Designing an antibody against a HIRAN domain-containing protein

The target is a bacterial HIRAN domain-containing protein: MPSRKKVILQESPLAGFQYHRGPAIWPFLQLGETLHLKREPSNPHDRYAIAVWFKNEHLGYIPKRENRTLARLLDQGERLEATIIRLLDDDNPWRRIRFQVTWIGERTSEWVS

The starting antibody Fv, numbered sequentially along each chain, is: VH: QVQLQHSGGGLEQPGGSLRISCAASGFTVSSYAMSWVRQAPGKGLQWVSTIIGDDGNTHYADSVRGRFTVSRDTSKNMVYLQMNSLRVEDTALYYCVKWGRSSDFWGQGTLVTVSS VL: DIQMTQSPATLSVSPGETVTLSCRASQSISQGLAWYRHKAGQAPMILVSGASSLASGAPARFSGSGYGTEFTLTITSLQSEDFAVYYCLQLYNMRVTFGQGTKVEVK

Modelled complex:
């Protein structure tokens, strides 16, 4: 089967953990799990907003200071995948979840490793 | 300070009904995953049910599905377990648990006894 | 349903010894495992979350390891409060499931 190119774009903390479903889902999150990035171009507080979801649960957002490039890629139809790389029990919600955002490129020829 | 206060335990006959309650302070029950866990005399800990967040997402052990209902009252910050069609094997100390990884919190438990 | 199986059922040891407790899941739970210590008359105390992360209130003599289906808890230099029942618990899904427990008792 052909494989897809993967390029790591950034590592991000989760913004807004305590204001969404973060606390409720926290016990069940695992390292290496995929988070889903959903564009919210109509968000009244940030037109570059990208919501971060675990399955059907809204966890929070990509931080506003680092979302613009990712938002443009998503608006262009590019595939982005987020993967949990750190879970830390910390009183500061910003330190609890860290995830890696990866661009999933076009399929490569059959010789790809 | 997080606290979980139990109430509503007691003695019932097989086939009867009972509701047990867990009053929370120091956090909002609808923002967390909350479970009922029980321990029968001489036995280990057994998960009974979980309620998650605002939408009433609920889960049950096979042994209680269809007989027990977990619910919450957000205005009173309470979690409930309605136990119908009680059986002798439901006799246990019932704990209310707030999950948070290393910040899990357990109530003191309430005793439910089912006997003829 | 995910079943959690602990071994041994009972372990007789002397204070100061190092012991290892085992927990097996019937299917992969990744790192979604916690370890609890339960002394009679007290609330269960979390020791390890996420298979290997020591809980902030847990003594440093506890350590966990494992991934997938096989997990261990190691207790170095057992103390008097460590003679208790230990439970593993899966938090991989919302159907939280306990093992049957391992009783650690004084020889």

All structures and binding outcomes here are computed, and none has been tested by experiment.

The first variant changes heavy-chain S to T at position 31, light-chain Q to D at 31 and light-chain Y to K at 92. The serine shares a backbone hydrogen bond with target A24, the glutamine rests on target L31, and the tyrosine grazes target F28 and Q30. Are these mutations likely to make the antibody stickier? Yes, likely stickier, and this becomes the running best. The threonine adds packing on target P23, the aspartate hydrogen-bonds to the target L31 backbone, and the lysine lies against target Q30. Any of the three could be responsible.

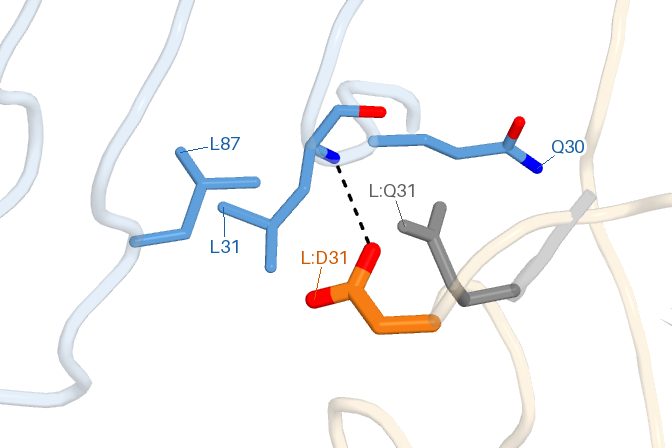
Light-chain Q to D at 31 near target Q30, L31 and L87, with the old side chain gray, the new one orange and the target blue. Dashes in these pictures mark polar contacts in a single prediction; the description keeps to bonds found in a majority of the models.

Next come heavy-chain Y to F at 32, heavy-chain D to G at 54 and light-chain L to F at 91. The old residues respectively pack on target P23, brush R21 and pack on F28. Is this variant predicted to bind more strongly? No, it appears to bind far more weakly. No reliable complex emerges, so we cannot single out a cause.

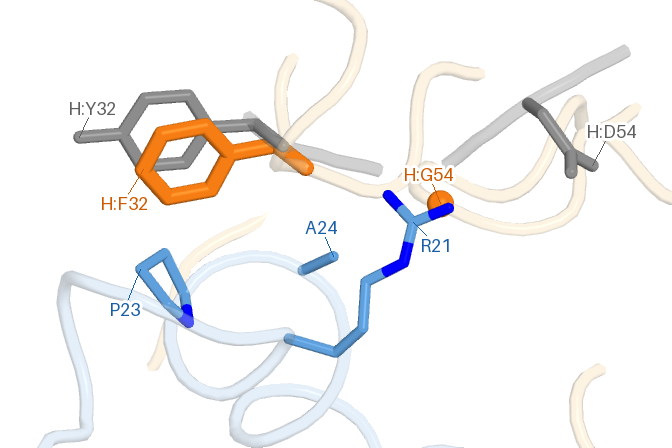
Heavy-chain Y to F at 32 and D to G at 54, overlaid on the earlier pose near target R21, P23 and A24.

Heavy-chain R101 hydrogen-bonds to the backbone of target W26 and L29 and packs against W26, P27 and L87. What is the predicted net effect of R to L at position 101? A large loss in binding, with no dependable pose. Leucine is shorter and its side chain cannot donate hydrogen bonds, so it probably removes an anchor.

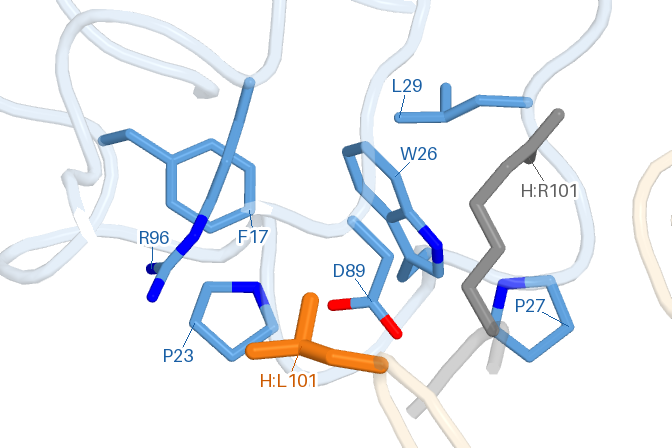
Heavy-chain R to L at 101, with target W26, P27, L29 and D89.

Heavy-chain W99 rests on target P27. With W to L at position 99, should we expect a stronger binder than the running best, or a weaker one? A stronger one is predicted, and we carry it forward. Leucine touches both P27 and F28, suggesting that it fits these nonpolar rings better than a broad, rigid indole.

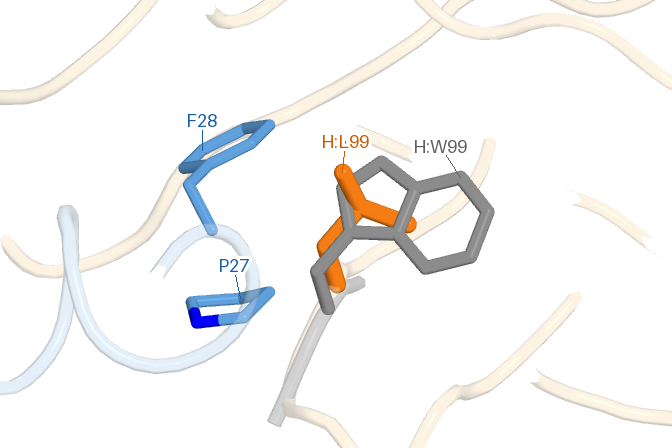
Heavy-chain W to L at 99, with target P27 and F28.

Heavy-chain Y32 lies against target P23. Is Y to V at position 32 likely to make the antibody stickier? No, likely less sticky. Valine only skims target P23 and A24, and heavy-chain T31 loses its packing on P23 too. Aromatic rings stack well on proline, and valine is probably too short to substitute.

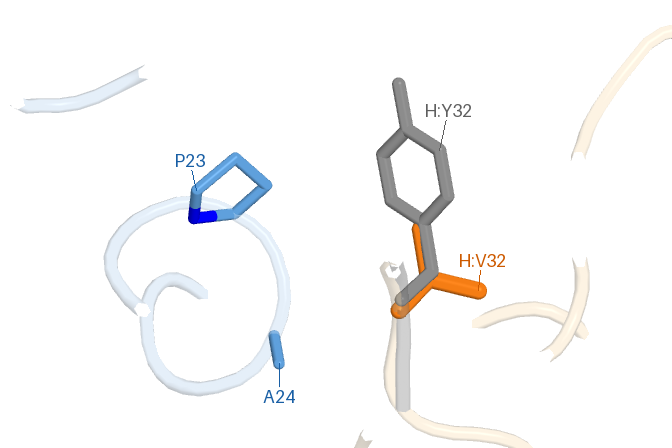
Heavy-chain Y to V at 32, with target P23 and A24.

Light-chain I29 makes only glancing contact with target Q30. Is the variant with I to Y at position 29 predicted to bind more strongly? No, it appears to bind more weakly. Tyrosine gets no better hold. Light-chain L91 and N93 gain contacts, but heavy-chain R101 loses its packing on target P27, as does light-chain K92 on target Q30. The bulkier ring may be displacing its neighbors.

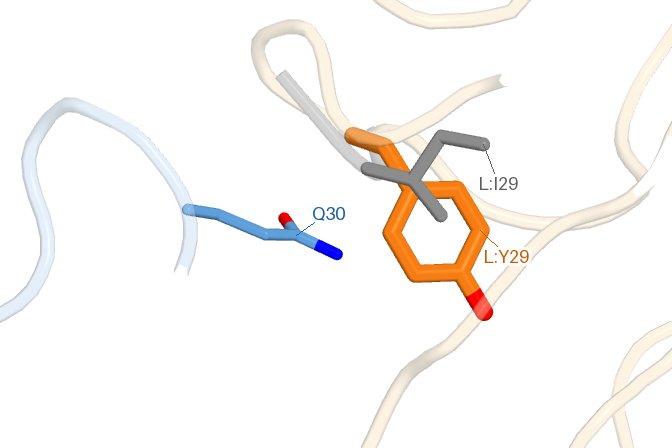
Light-chain I to Y at 29, with target Q30.

Light-chain D31 packs on target L31 and hydrogen-bonds to its backbone. What net effect is predicted for D to N at position 31? A large loss in binding. Asparagine keeps both contacts, and light-chain K92 gains a salt bridge to target E33. However, light-chain S30 loses its hydrogen bond, and heavy-chain L99 and R101 lose packing on target F28 and P27, respectively. The negative charge may matter, though the contacts do not fully explain so large a drop.

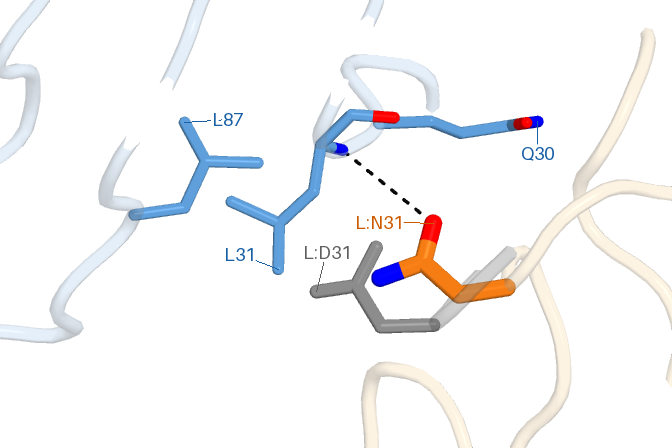
Light-chain D to N at 31, with target Q30, L31 and L87.

Take the same light-chain aspartate, still bonded to target L31. Does D to Y at position 31 give a stronger or a weaker predicted binder? A weaker one. Tyrosine packs on L31 without the hydrogen bond, and light-chain S30 again loses its own. Both neutral replacements fall short, which points to a preference for the carboxylate, although it is unclear why asparagine suffers more.

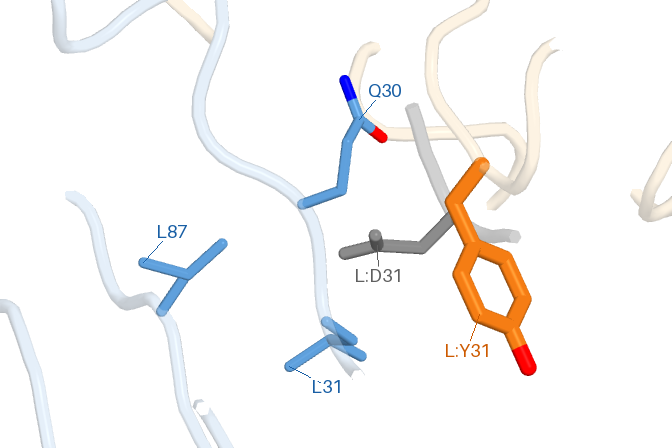
Light-chain D to Y at 31, with target Q30, L31 and L87.

Now combine heavy-chain D to I at 54, light-chain G to Y at 32 and light-chain L to S at 91. The aspartate currently forms a salt bridge with target R21, the glycine grazes target Q30, and the leucine packs on target F28. Is the result likely to be stickier? No, likely far less sticky, and it has no credible pose. Lost charge pairing, crowding and lost packing are all possible causes.

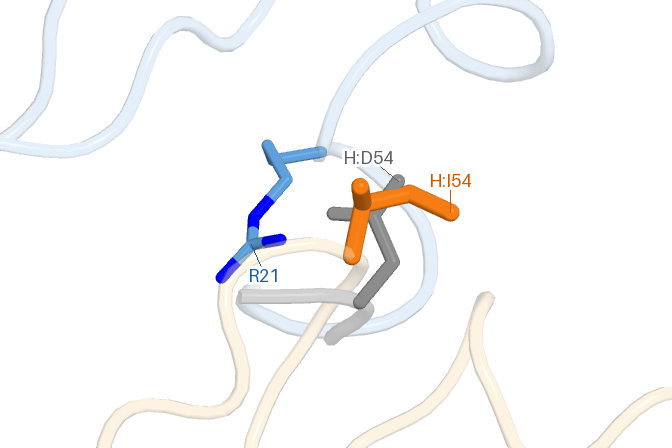
Heavy-chain D to I at 54, overlaid on the earlier pose near target R21.

Light-chain S30 also hydrogen-bonds to the backbone of target L31. Is S to I at position 30 predicted to strengthen binding? No, this variant appears to bind more weakly. Isoleucine merely brushes target Q30 and L31, apparently giving up the hydroxyl's bond for little packing in return.

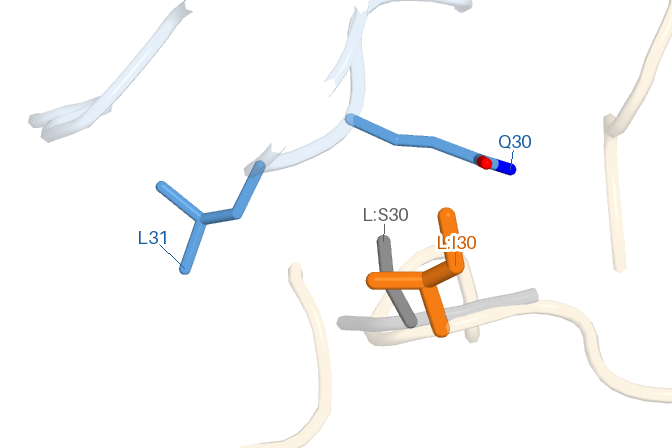
Light-chain S to I at 30, with target Q30 and L31.

Consider heavy-chain A to V at 33, heavy-chain G to H at 53 and light-chain S to R at 30. The alanine sits against target F28, the glycine skims target R21 and A24, and the serine bonds to target L31. What is the predicted net effect? A large loss in binding, with no trustworthy complex. All three residues grow, so crowding is plausible, but we cannot say where.

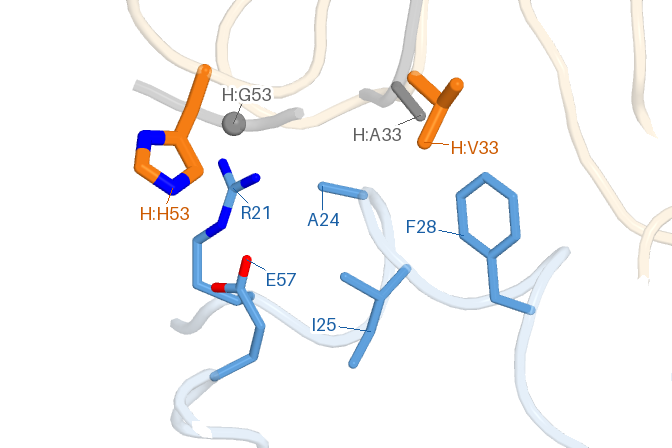
Heavy-chain A to V at 33 and G to H at 53, with target R21, A24 and F28.

Heavy-chain I52 packs on target A24 and F28, while its backbone hydrogen-bonds to target R21. Is I to L at position 52 expected to give a stronger binder or a weaker one? Neither; predicted binding is about equivalent, so isoleucine stays. Leucine preserves those contacts, as suits a similar hydrophobic residue. Heavy-chain D54 loses its salt bridge, perhaps offset by new light-chain hydrogen bonds.

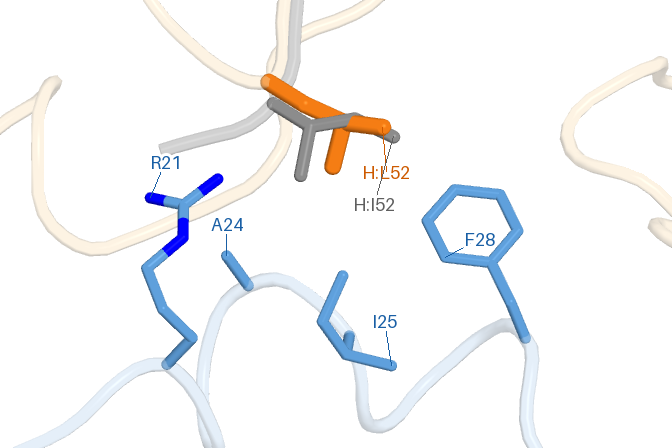
Heavy-chain I to L at 52, with target R21, A24 and F28.

Heavy-chain G53 has only slight contact with target R21 and A24. Is G to D at position 53 likely to make the antibody stickier? Yes, likely stickier, giving a new running best. The aspartate takes over the salt bridge to R21 from heavy-chain D54, and the backbone of heavy-chain S30 gains a hydrogen bond to the same arginine. This arrangement seems to outweigh some lost packing and the like charge of nearby target E57.

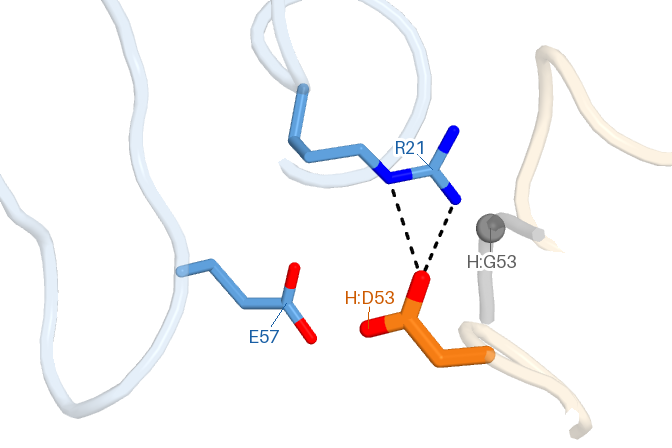
Heavy-chain G to D at 53 near target R21 and E57, with the old binder overlaid on the new pose.

Now take three heavy-chain mutations: T to P at 50, D to N at 53 and S to I at 102. The old residues respectively graze target F28, pair with R21 and hydrogen-bond to D89. Is this variant predicted to bind more strongly? No, it appears far weaker and lacks a reliable pose. It removes a charge and a bonding hydroxyl, and proline may distort the backbone, but these effects cannot be separated.

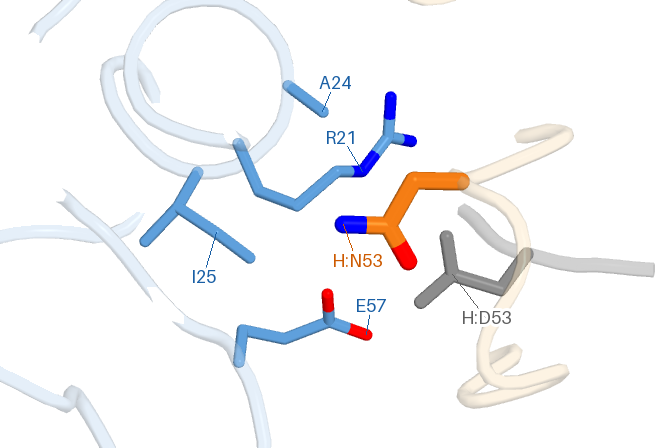
Heavy-chain D to N at 53, overlaid on the earlier pose near target R21 and E57.

Heavy-chain L99 touches both target P27 and F28. What net effect is predicted for L to M at position 99? Essentially none, and leucine is kept. Methionine packs only on F28, while heavy-chain R101 picks up packing on target L87. A medium-sized nonpolar side chain that reaches F28 seems sufficient.

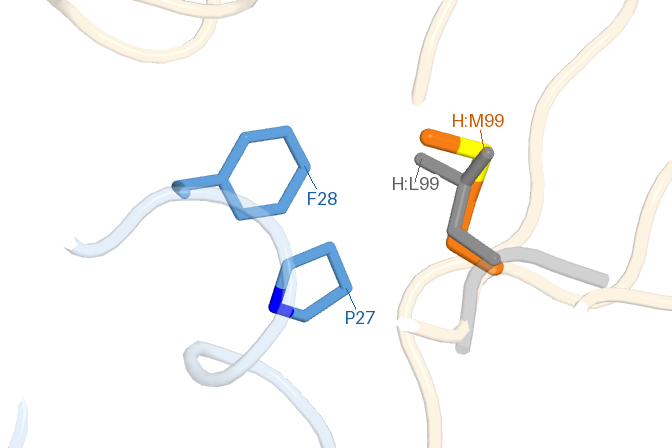
Heavy-chain L to M at 99, with target P27 and F28.

Heavy-chain G100 lies at the fringe of target W26 and P27. Does G to L at position 100 give a stronger or a weaker predicted binder? A much weaker one. Leucine scarcely meets P27, and heavy-chain R101 loses its packing there. Glycine may permit a loop shape that positions the arginine.

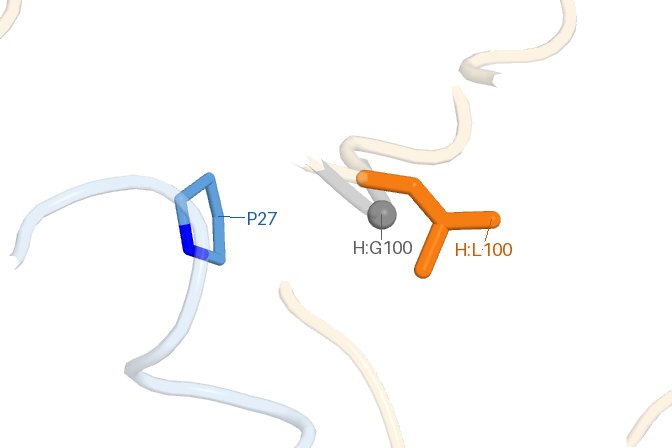
Heavy-chain G to L at 100, with target P27.

Heavy-chain A33 sets its methyl group against target F28. Is A to L at position 33 likely to make the antibody stickier? No, likely far less sticky, with no convincing pose. There is probably little room beside the ring, which would also fit the earlier variant containing valine here.

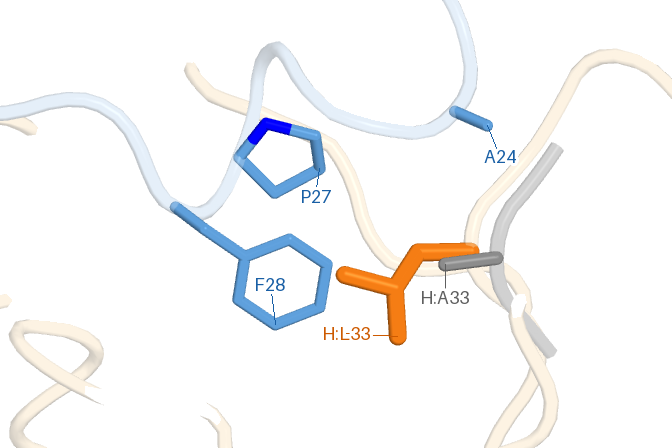
Heavy-chain A to L at 33, overlaid on the earlier pose near target A24, P27 and F28.

Heavy-chain D53 pairs with target R21, close to target E57. Is D to E at position 53 predicted to strengthen binding? No, it appears comparable, so aspartate remains. Glutamate keeps the salt bridge and packs on both residues, but it still faces the like charge. Charge seems to count for more than length here.

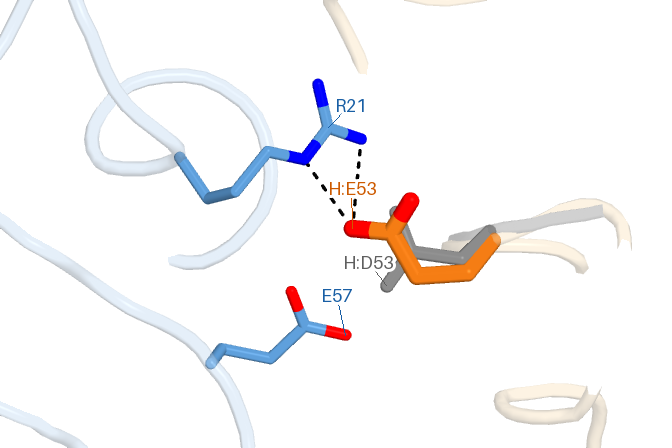
Heavy-chain D to E at 53, with target R21 and E57.

The best design overall is predicted to bind far better than the starting antibody. It carries heavy-chain S to T at 31, G to D at 53 and W to L at 99, together with light-chain Q to D at 31 and Y to K at 92.

Its sequence is: VH: QVQLQHSGGGLEQPGGSLRISCAASGFTVSTYAMSWVRQAPGKGLQWVSTIIDDDGNTHYADSVRGRFTVSRDTSKNMVYLQMNSLRVEDTALYYCVKLGRSSDFWGQGTLVTVSS VL: DIQMTQSPATLSVSPGETVTLSCRASQSISDGLAWYRHKAGQAPMILVSGASSLASGAPARFSGSGYGTEFTLTITSLQSEDFAVYYCLQLKNMRVTFGQGTKVEVK

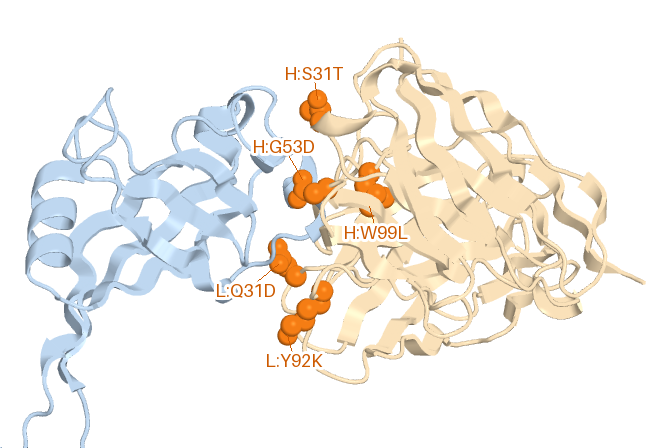
The final complex, with the target pale blue, the binder pale orange and the side chains that differ from the start as orange spheres.

So what does this target want? Around its P27 and F28, the predictions favor closely fitted nonpolar side chains: leucine or methionine at heavy-chain 99, isoleucine or leucine at 52, and a small alanine at 33. Light-chain L91 and M94 also pack on F28, though neither was varied alone. Against target P23, they favor the ring of heavy-chain Y32.

For polar contacts, they favor heavy-chain R101 bonding to the backbone of target W26 and L29, light-chain S30 and D31 bonding to the backbone of target L31, and an acidic residue at heavy-chain 53 facing target R21. They argue against trading these polar groups for hydrophobic ones, neutralizing light-chain D31, or adding bulk at heavy-chain 33, heavy-chain 100 or light-chain 29.